The target is a fimbrial operon regulator from Xenorhabdus, or possibly one domain of it. Its site spans helices and loops, mixing hydrophobic side chains with acidic and basic ones.

Target sequence: MNKNLSIAIGNRIRMRRRVLKLSMLSLSKSIGVSQPQLLRCEKGVRQISAAQLFRIAIVLDTPLEWFFTDCFLYFGDVAIPKKTIKNECMH

Starting antibody Fv: VH: QVQLVQSGAEVKKPGSSVKVSCKASGGSLIDSGVSWVRQAPGQGLEWMGGINLLLDTTNYAQKFQGRVTITADESTSTAYMELSSLRSEDTAVYYCARKLPGTRALAFWGQGTLVTVSS VL: DIQMTQSPSSLSASVGDRVTITCRASQSVDIFLNWYQQKPGKAPKLLIYAANYLQSGVPSRFSGSGSGTDFTLTISSLQPEDFATYYCQQTIDTPSTFGQGTKVEIK

Modelled complex:
């Protein structure tokens, strides 16, 4: 479940970073991770905390909601109980 | 609420310079950057340049390169745009504007400063 | 420089009409496209940012769509207060550039 969402978010980070011609070094420093960790985030192997994604959105001049655009492709594929929707928001 | 208050209208002679100020009341310029946009009478909007205080960068439209200088004084929350070698075609309303954080869109605008260049 | 071309240059419509204004970029601007409304004697007002995000306080009858080179501003049900000139702006590249404007007149 979260792997598809992480891939969708990571792809959007990579797309925006490349469009703005921002280096992985510059972005990784801004969010407090190494370049290999940022690469894993972009590939969806590593989850991104809400705080890190907020920082990414600011650095990339992109509305936070934009990074979730492709996540809705997977919403109907999985039954999500109301009690589990709040996961991963506070890291 | 953040407001941008610009200096008053000016009448200038060709060949002179004008310096328009833009003060952020109740807030700081540091998170938003400031852009300058002008509008000649009856015409559209023209982006002149901007300053990003977080990245410490300044960018100008090529048309104004060499004639425009954009600066900011963070201690007074004031940005400045100076346009030199004025011509009659520079007669316009000059706006300062602040971007919406996390975007490149200009959400907060000053009231505009009319600069008239006439002999 | 990236040229932004708006269509139409002006239009007249009745209250309640659906109004569509288009903006075409000479090269891709991705989603870095904004829409502004300007009334005579006033500063521009931000309506839409990043192609389709509605600015706070803007009525929901305004919407934006598109990406890349072709963009649309739609007013779903025109109101008397929507008499204004509308501008698109790209912000992907320096210099940032505006469309020439679209004047909307209410019949």
């Amino acid at each position: 479940m979260n792997k598809n969402l992480s891939i969708a978010i990571g792809n959007r980070i990579r797309m925006r970073r490349r469009v703005l011609k921002l280096s992985m070094l510059s972005l990784s420093k801004s969010i407090g991770v190494s370049q290999p960790q940022l690469l894993r985030c972009e590939k969806g192997v590593r989850q991104i905390s809400a705080a890190q994604l907020f920082r990414i959105a600011i650095v990339l001049d992109t509305p936070l909601e934009w990074f979730f655009t492709d996540c809705f492709l997977y919403f109907g594929d999985v039954a999500i109980p109301k009690k589990t929707i709040k996961n991963e928001c506070m890291h | 609420q953040v407001q941008l208050v610009q200096s008053g209208a000016e009448v200038k002679k060709p060949g002179s310079s004008v310096k328009v100020s833009c003060k952020a009341s109740g807030g700081s310029l540091i998170d938003s950057g400031v852009s300058w946009v002008r509008q000649a009478p009856g015409q559209g909007l023209e982006w002149m340049g901007g300053i990003n205080l977080l990245l410490d960068t300044t960018n100008y439209a090529q048309k104004f390169q060499g004639r425009v200088t954009i600066t900011a004084d963070e201690s007074t929350s004031t940005a400045y745009m100076e346009l030199s070698s004025l011509r009659s075609e520079d007669t316009a309303v000059y706006y300062c504007a602040r971007k919406l954080p996390g975007t490149r869109a200009l959400a907060f605008w000053g009231q505009g400063t009319l600069v008239t260049v006439s002999s | 420089d990236i040229q932004m071309t708006q269509s139409p240059s002006s239009l007249s419509a009745s209250v309640g009409d659906r109004v569509t204004i288009t903006c075409r970029a000479s090269q891709s601007v991705d989603i870095f496209l904004n829409w502004y409304q300007q009334k005579p004697g006033k500063a521009p007002k931000l309506l839409i940012y990043a192609a389709n995000y509605l600015q706070s306080g803007v009525p929901s009858r305004f919407s934006g769509s598109g990406s890349g080179t072709d963009f649309t501003l739609t007013i779903s049900s025109l109101q008397p207060e929507d008499f204004a000139t509308y501008y698109c702006q790209q912000t992907i590249d320096t210099p940032s550039t505006f469309g020439q404007g679209t004047k909307v007149e209410i019949k």

Numbering is sequential along each chain. All structures and outcomes here are computed, so experiments might show something different.

## Mutant 1

Heavy-chain Gly102 shares a backbone hydrogen bond with target Thr62. Light-chain Asp30 contacts target Arg16 and Val19, and light-chain Tyr53 target Pro63 and Glu65. How do leucine in place of Gly102, glycine in place of Asp30 and phenylalanine in place of Tyr53 alter binding?

Result: Predicted binding is diminished, and the starting design remains the running best. No reliable pose emerges to show which mutation is responsible.

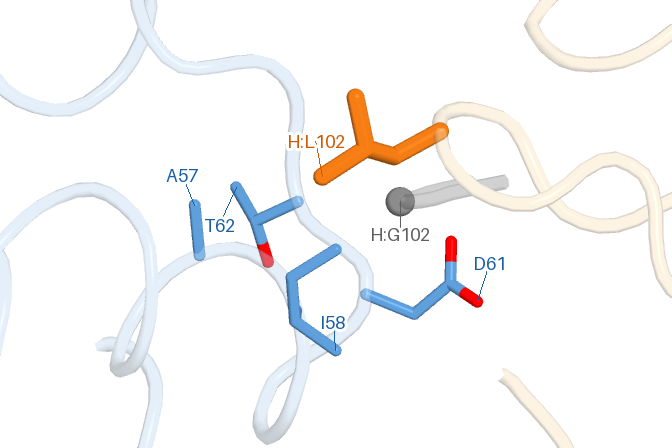
Leucine (orange) in place of heavy-chain Gly102 (gray), near target Asp61 and Thr62 (blue). The close-ups each come from a single predicted structure, whose polar contacts are dashed; some don't hold up in repeat predictions, and the text doesn't count them.

## Mutant 2

Light-chain Tyr53 rests against target Pro63 and Glu65. Does aspartate in its place enhance binding?

Result: No, it reduces predicted binding. The pose is uncertain, but trading a packing ring for a negative charge beside Glu65 is plausibly unfavorable.

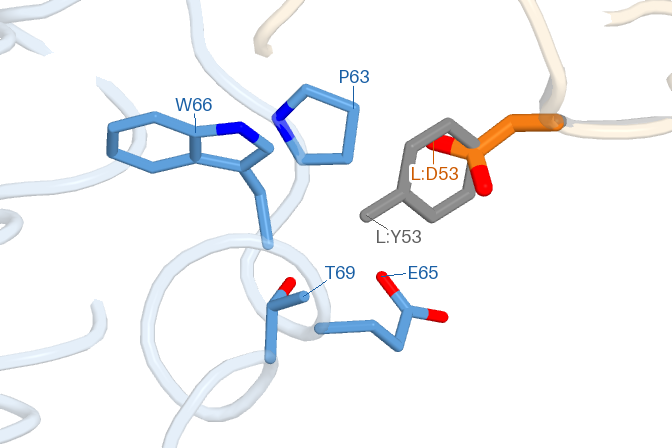
Aspartate in place of light-chain Tyr53, overlaid on the earlier pose near target Pro63 and Glu65.

## Mutant 3

Light-chain Ile31 touches target Arg16 and Trp66, and light-chain Phe32 target Arg16 and Leu20. Is the target held more firmly with valine in place of Ile31 and tryptophan in place of Phe32?

Result: No, less firmly in the prediction, with no dependable pose. Both positions stay hydrophobic, so shape may matter here.

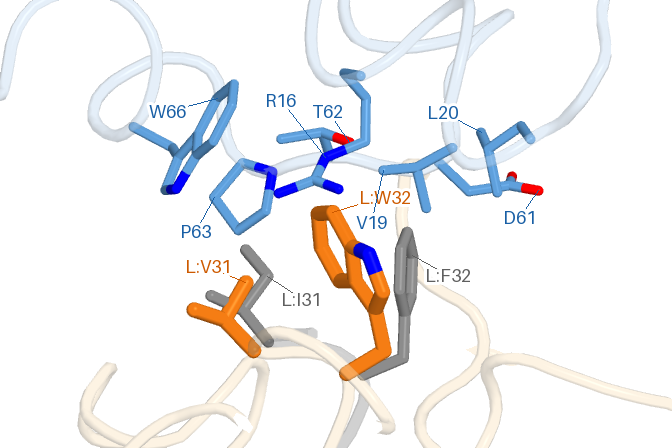
Light-chain Val31 and Trp32 mutations, overlaid on the earlier pose near target Arg16 and Trp66.

## Mutant 4

Light-chain Tyr53 meets target Pro63 and Glu65, and light-chain Ile92 target Val19. What follows from serine in place of Tyr53 and proline in place of Ile92?

Result: The modelled interaction weakens, and its geometry is uncertain. Lost ring packing or a proline-constrained loop could be responsible.

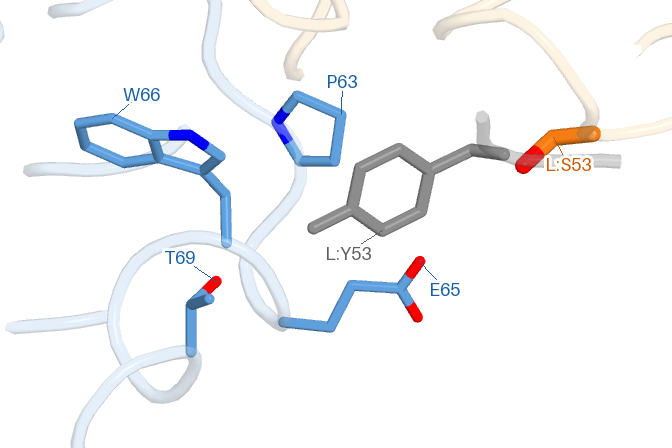
Serine in place of light-chain Tyr53, near target Pro63 and Glu65.

## Mutant 5

Heavy-chain Thr103 grazes target Asp61 and Pro63, while light-chain Tyr53 lies against target Pro63 and Glu65. Do serine in place of Thr103 and lysine in place of Tyr53 enhance binding?

Result: Yes, predicted binding improves, making this the running best. Lys53 forms a salt bridge with Glu65, while Ser103 only brushes the target. Heavy-chain Leu55 gains packing against target Leu22 and Val59, though some light-chain contacts disappear, including Asp30's bridge to target Arg16. The new charge pair probably helps, but the mutations are not separated here.

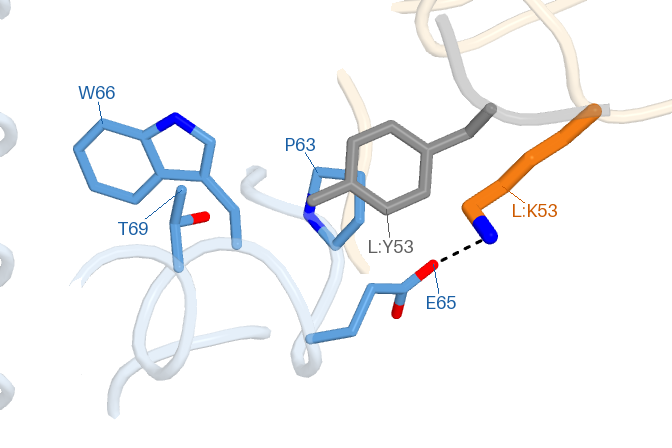
Lysine in place of light-chain Tyr53, near target Pro63 and Glu65.

## Mutant 6

Heavy-chain Asn52 skims target Val59 and Asp61. Light-chain Asp30 pairs with target Arg12 and hydrogen-bonds to target Trp66, which light-chain Ile31 also touches. Is binding firmer with aspartate in place of Asn52, glutamate in place of Asp30 and asparagine in place of Ile31?

Result: No, it is predicted to be far weaker, without a trustworthy pose. Repulsion from Asp61 or lost hydrophobic contact with Trp66 may contribute.

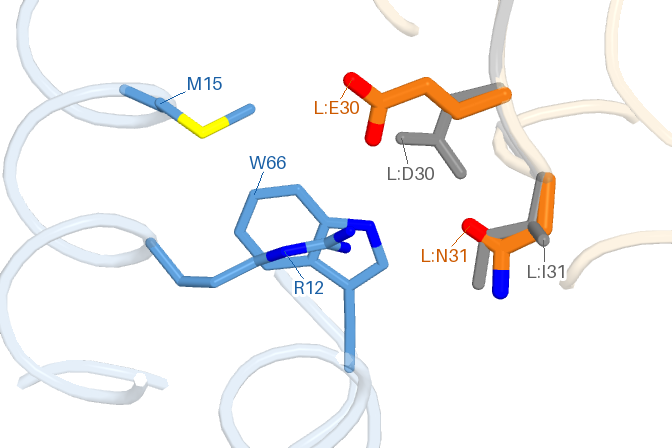
Light-chain Glu30 and Asn31 mutations, overlaid on the earlier pose near target Arg12 and Trp66.

## Mutant 7

Heavy-chain Lys99 forms a salt bridge with target Asp61. Light-chain Asp30 engages target Arg12 and Trp66, and light-chain Phe32 target Arg16, Thr62 and Trp66. State the effect of arginine in place of Lys99, tryptophan in place of Asp30 and tyrosine in place of Phe32.

Result: The computed interaction is greatly diminished. All three side chains grow, suggesting crowding, but no reliable structure confirms this.

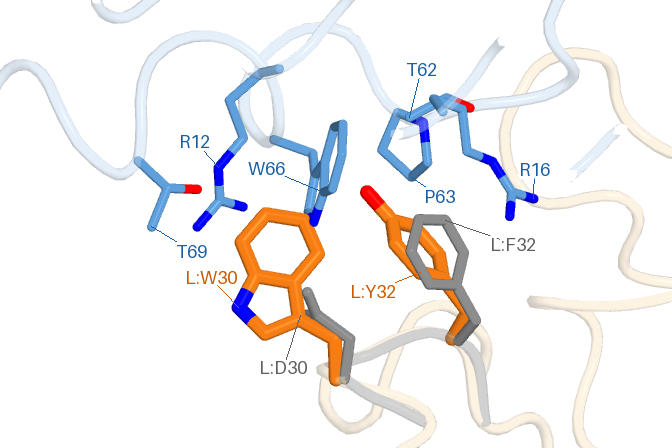
Light-chain Trp30 and Tyr32 mutations, overlaid on the earlier pose near target Arg12, Arg16 and Trp66.

## Mutant 8

Light-chain Ile92 hydrogen-bonds through its backbone to target Arg16. Does tyrosine in its place enhance binding?

Result: Yes, predicted binding is enhanced, and the mutation is kept. Tyr92 retains that bond and adds packing against target Val19. The ring's broader surface apparently outweighs the loss of a salt bridge between heavy-chain Arg104 and target Asp61.

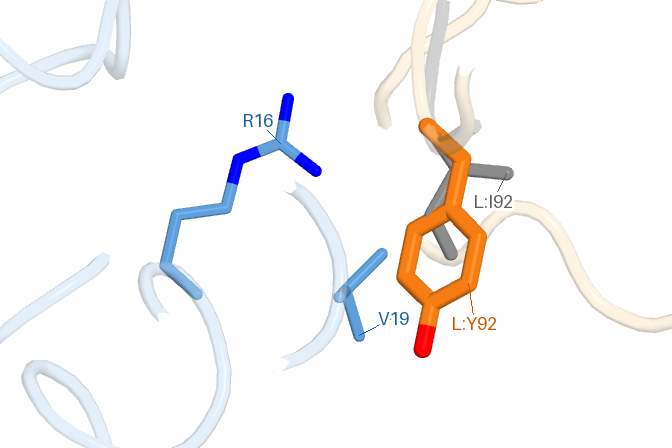
Tyrosine in place of light-chain Ile92, near target Arg16 and Val19.

## Mutant 9

Heavy-chain Pro101 scarcely reaches target Ile58. Does methionine in its place hold the target more firmly?

Result: No, about as firmly by prediction, so proline stays. Methionine does pack against Ile58, but that contact seems to add little.

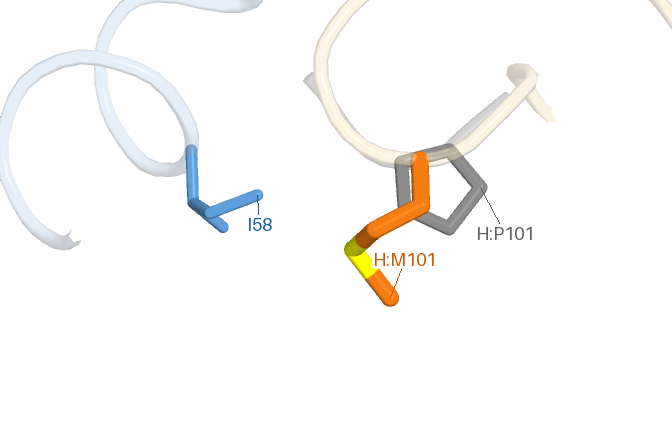
Methionine in place of heavy-chain Pro101, near target Ile58.

## Mutant 10

Light-chain Pro95 makes no lasting target contact. How does isoleucine in its place alter the interaction?

Result: The predicted interaction is enhanced, giving a new running best. Ile95 makes no stable contact either, but heavy-chain Asn52 gains a hydrogen bond to target Asp61, and light-chain Thr94 now meets target Leu20. Removing proline may let the loop settle differently.

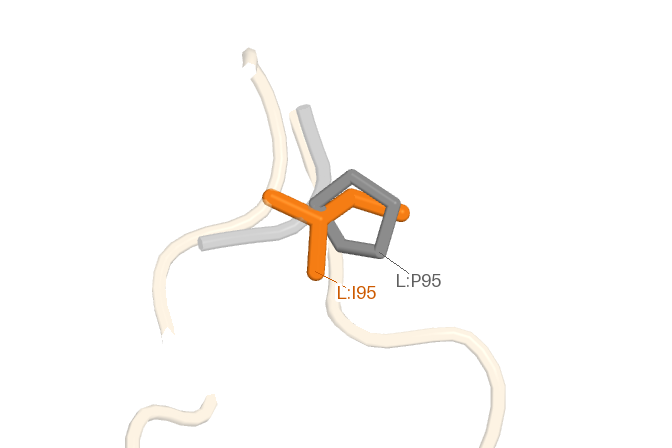
Isoleucine in place of light-chain Pro95, with no target residue close enough to draw.

## Mutant 11

Heavy-chain Leu55 sits against target Leu22 and Val59, and light-chain Phe32 against target Arg16, Thr62 and Trp66. Do tryptophan in place of Leu55 and aspartate in place of Phe32 enhance binding?

Result: No, predicted binding drops sharply, leaving the pose unresolved. Tryptophan may be too bulky, or aspartate a poor substitute for an aromatic surface.

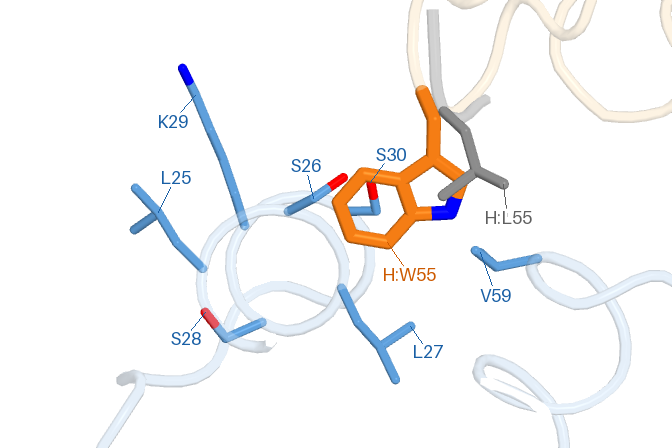
Tryptophan in place of heavy-chain Leu55, overlaid on the earlier pose near target Ser26 and Val59.

## Mutant 12

Light-chain Thr94 contacts target Leu20. Is the target bound more firmly with proline in its place?

Result: No, modelled binding is about equal, and threonine stays. Pro94 touches target Val19, Leu20 and Lys21, so wider contact alone does not explain the outcome.

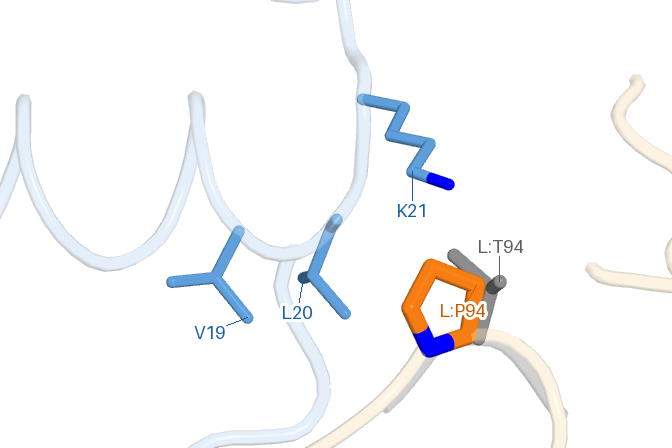
Proline in place of light-chain Thr94, near target Val19, Leu20 and Lys21.

## Mutant 13

Heavy-chain Asn52 hydrogen-bonds to target Asp61, heavy-chain Leu55 meets target Leu22 and Val59, and light-chain Phe32 meets target Arg16, Thr62 and Trp66. State the effect of lysine in place of Asn52, valine in place of Leu55 and leucine in place of Phe32.

Result: The predicted interaction is diminished. Lys52 gains a salt bridge to Asp61, but Val55 hardly reaches the target, Leu32 shifts to target Pro63, and light-chain Thr94 leaves target Leu20. Lost packing probably outweighs the polar gains.

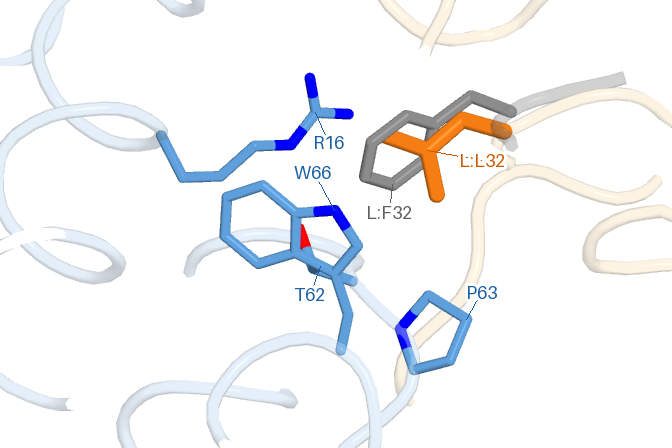
Leucine in place of light-chain Phe32, near target Arg16, Pro63 and Trp66.

## Mutant 14

Light-chain Ile31 and Phe32 touch target Trp66. Phe32 also meets target Thr62 and Arg16, the latter hydrogen-bonded to light-chain Thr91's backbone. Do alanine in place of Ile31, proline in place of Phe32 and aspartate in place of Thr91 enhance binding?

Result: No, computed binding is much reduced, with no credible pose. Stripping hydrophobic surface from around Trp66 is one plausible cause.

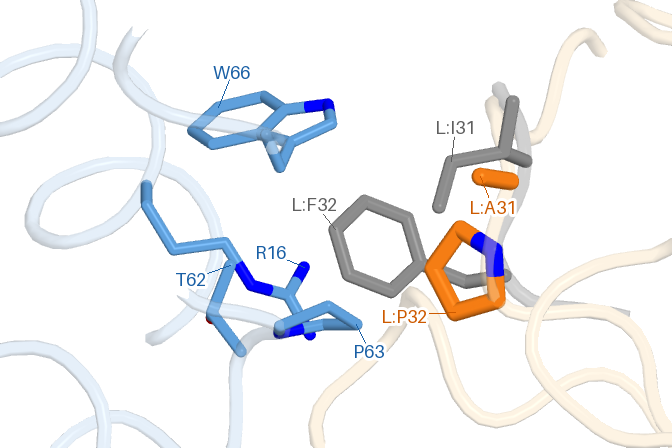
Light-chain Ala31 and Pro32 mutations, overlaid on the earlier pose near target Arg16 and Trp66.

## Mutant 15

Light-chain Lys53 forms a salt bridge with target Glu65. Does phenylalanine in its place hold the target more firmly than the running best does?

Result: No, less firmly, the prediction says. The ring only grazes Glu65 and cannot pair with its charge, which suggests that the salt bridge matters.

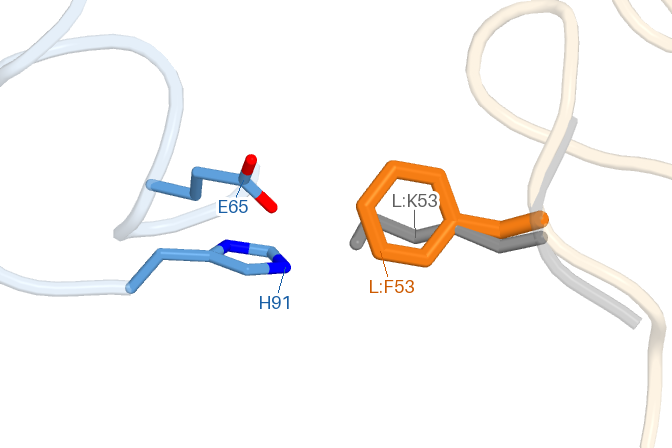
Phenylalanine in place of light-chain Lys53, near target Glu65 and His91.

## Mutant 16

Heavy-chain Leu55 contacts target Leu22 and Val59, while light-chain Ile31 and Lys53 contact target Trp66 and Glu65, respectively. How do serine in place of Leu55, tyrosine in place of Ile31 and asparagine in place of Lys53 alter binding?

Result: Predicted binding is diminished. Ser55 keeps Leu22 and adds a backbone hydrogen bond to target Ser26, but loses Val59. Tyr31 still packs against Trp66, though light-chain Asp30 no longer does. Asn53 loses the salt bridge, probably part of the cost.

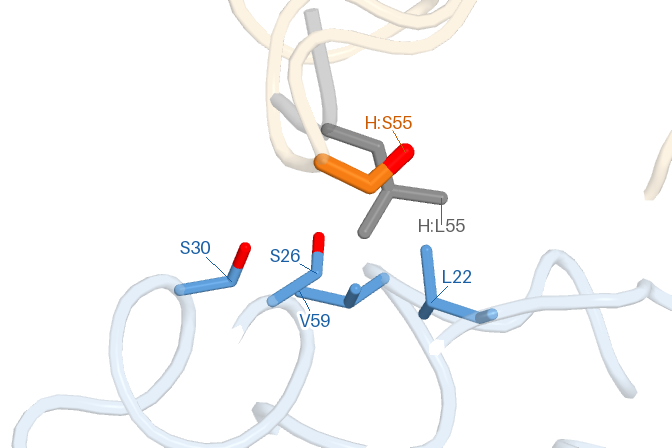
Serine in place of heavy-chain Leu55, near target Leu22, Ser26 and Val59.

## Mutant 17

Heavy-chain Ser103 brushes target Asp61 and Thr62, and light-chain Tyr92 engages target Arg16 and Val19. Do threonine in place of Ser103 and methionine in place of Tyr92 enhance binding?

Result: No, expected binding is essentially unaltered, and neither is kept. Thr103 remains marginal, while Met92 preserves tyrosine's contacts, suggesting that a ring is not essential.

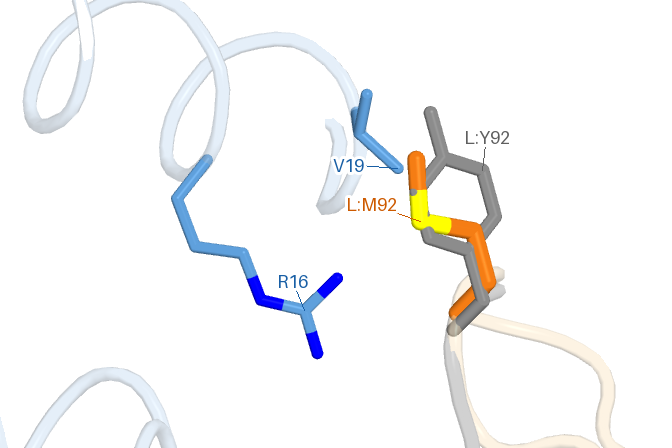
Methionine in place of light-chain Tyr92, near target Arg16 and Val19.

## Mutant 18

Heavy-chain Arg104 lies against target Asp61, close to the like-charged target Arg16. Light-chain Asp93 skims target Val19 and Lys21, and light-chain Ser96 has no persistent target contact. Is binding firmer with lysine in place of Arg104, asparagine in place of Asp93 and alanine in place of Ser96?

Result: Yes, it is predicted to be firmer, and all three are kept. Lys104 has the same neighbors, Asn93 grazes target Val19 and Leu20, and Ala96 remains without lasting contact. These contacts do not explain the gain.

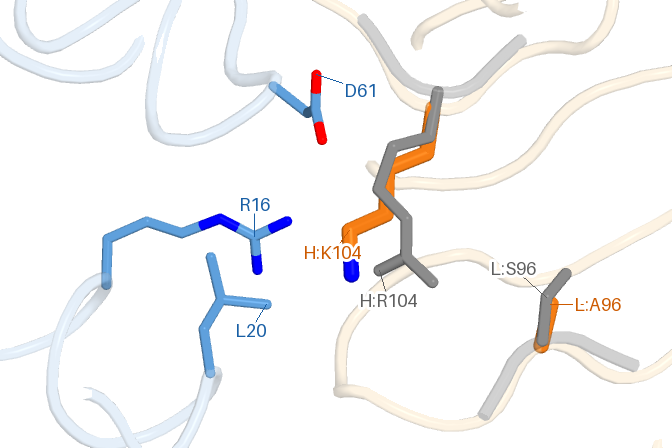
Heavy-chain Lys104 and light-chain Ala96 mutations, near target Arg16, Leu20 and Asp61.

## What the predictions favor

Mutant 18 is the best overall, with a confidently modelled interface and far better predicted binding than the start. It carries heavy-chain Ser103 and Lys104 and light-chain Lys53, Tyr92, Asn93, Ile95 and Ala96.

Final sequence: VH: QVQLVQSGAEVKKPGSSVKVSCKASGGSLIDSGVSWVRQAPGQGLEWMGGINLLLDTTNYAQKFQGRVTITADESTSTAYMELSSLRSEDTAVYYCARKLPGSKALAFWGQGTLVTVSS VL: DIQMTQSPSSLSASVGDRVTITCRASQSVDIFLNWYQQKPGKAPKLLIYAANKLQSGVPSRFSGSGSGTDFTLTISSLQPEDFATYYCQQTYNTIATFGQGTKVEIK

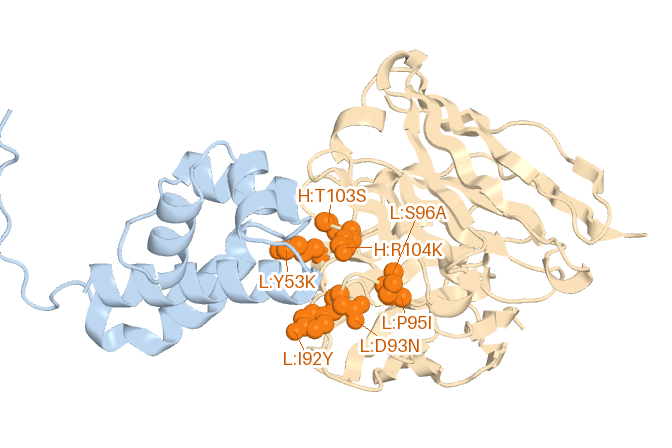
The final complex, with the target pale blue, the binder pale orange and side chains changed from the start as orange spheres.

The predictions favor positive partners for the target's acids: light-chain Lys53 for target Glu65, and heavy-chain Lys99 for target Asp61. Nearby, heavy-chain Asn52 hydrogen-bonds to that aspartate, and heavy-chain Gly102 pairs backbones with target Thr62.

They also favor well-fitted hydrophobic side chains: light-chain Ile31 and Phe32 against target Trp66, heavy-chain Leu55 against target Leu22 and Val59, and tyrosine or perhaps methionine at light-chain 92 against target Val19. Light-chain Asp30 adds a hydrogen bond to target Trp66, and isoleucine is preferred to proline at light-chain 95, apparently indirectly.

They disfavor aspartate or phenylalanine at light-chain 53. Every mutant altering light-chain 30, 31 or 32, or heavy-chain 55, also fares worse, so these positions are best changed cautiously, although none is tested alone.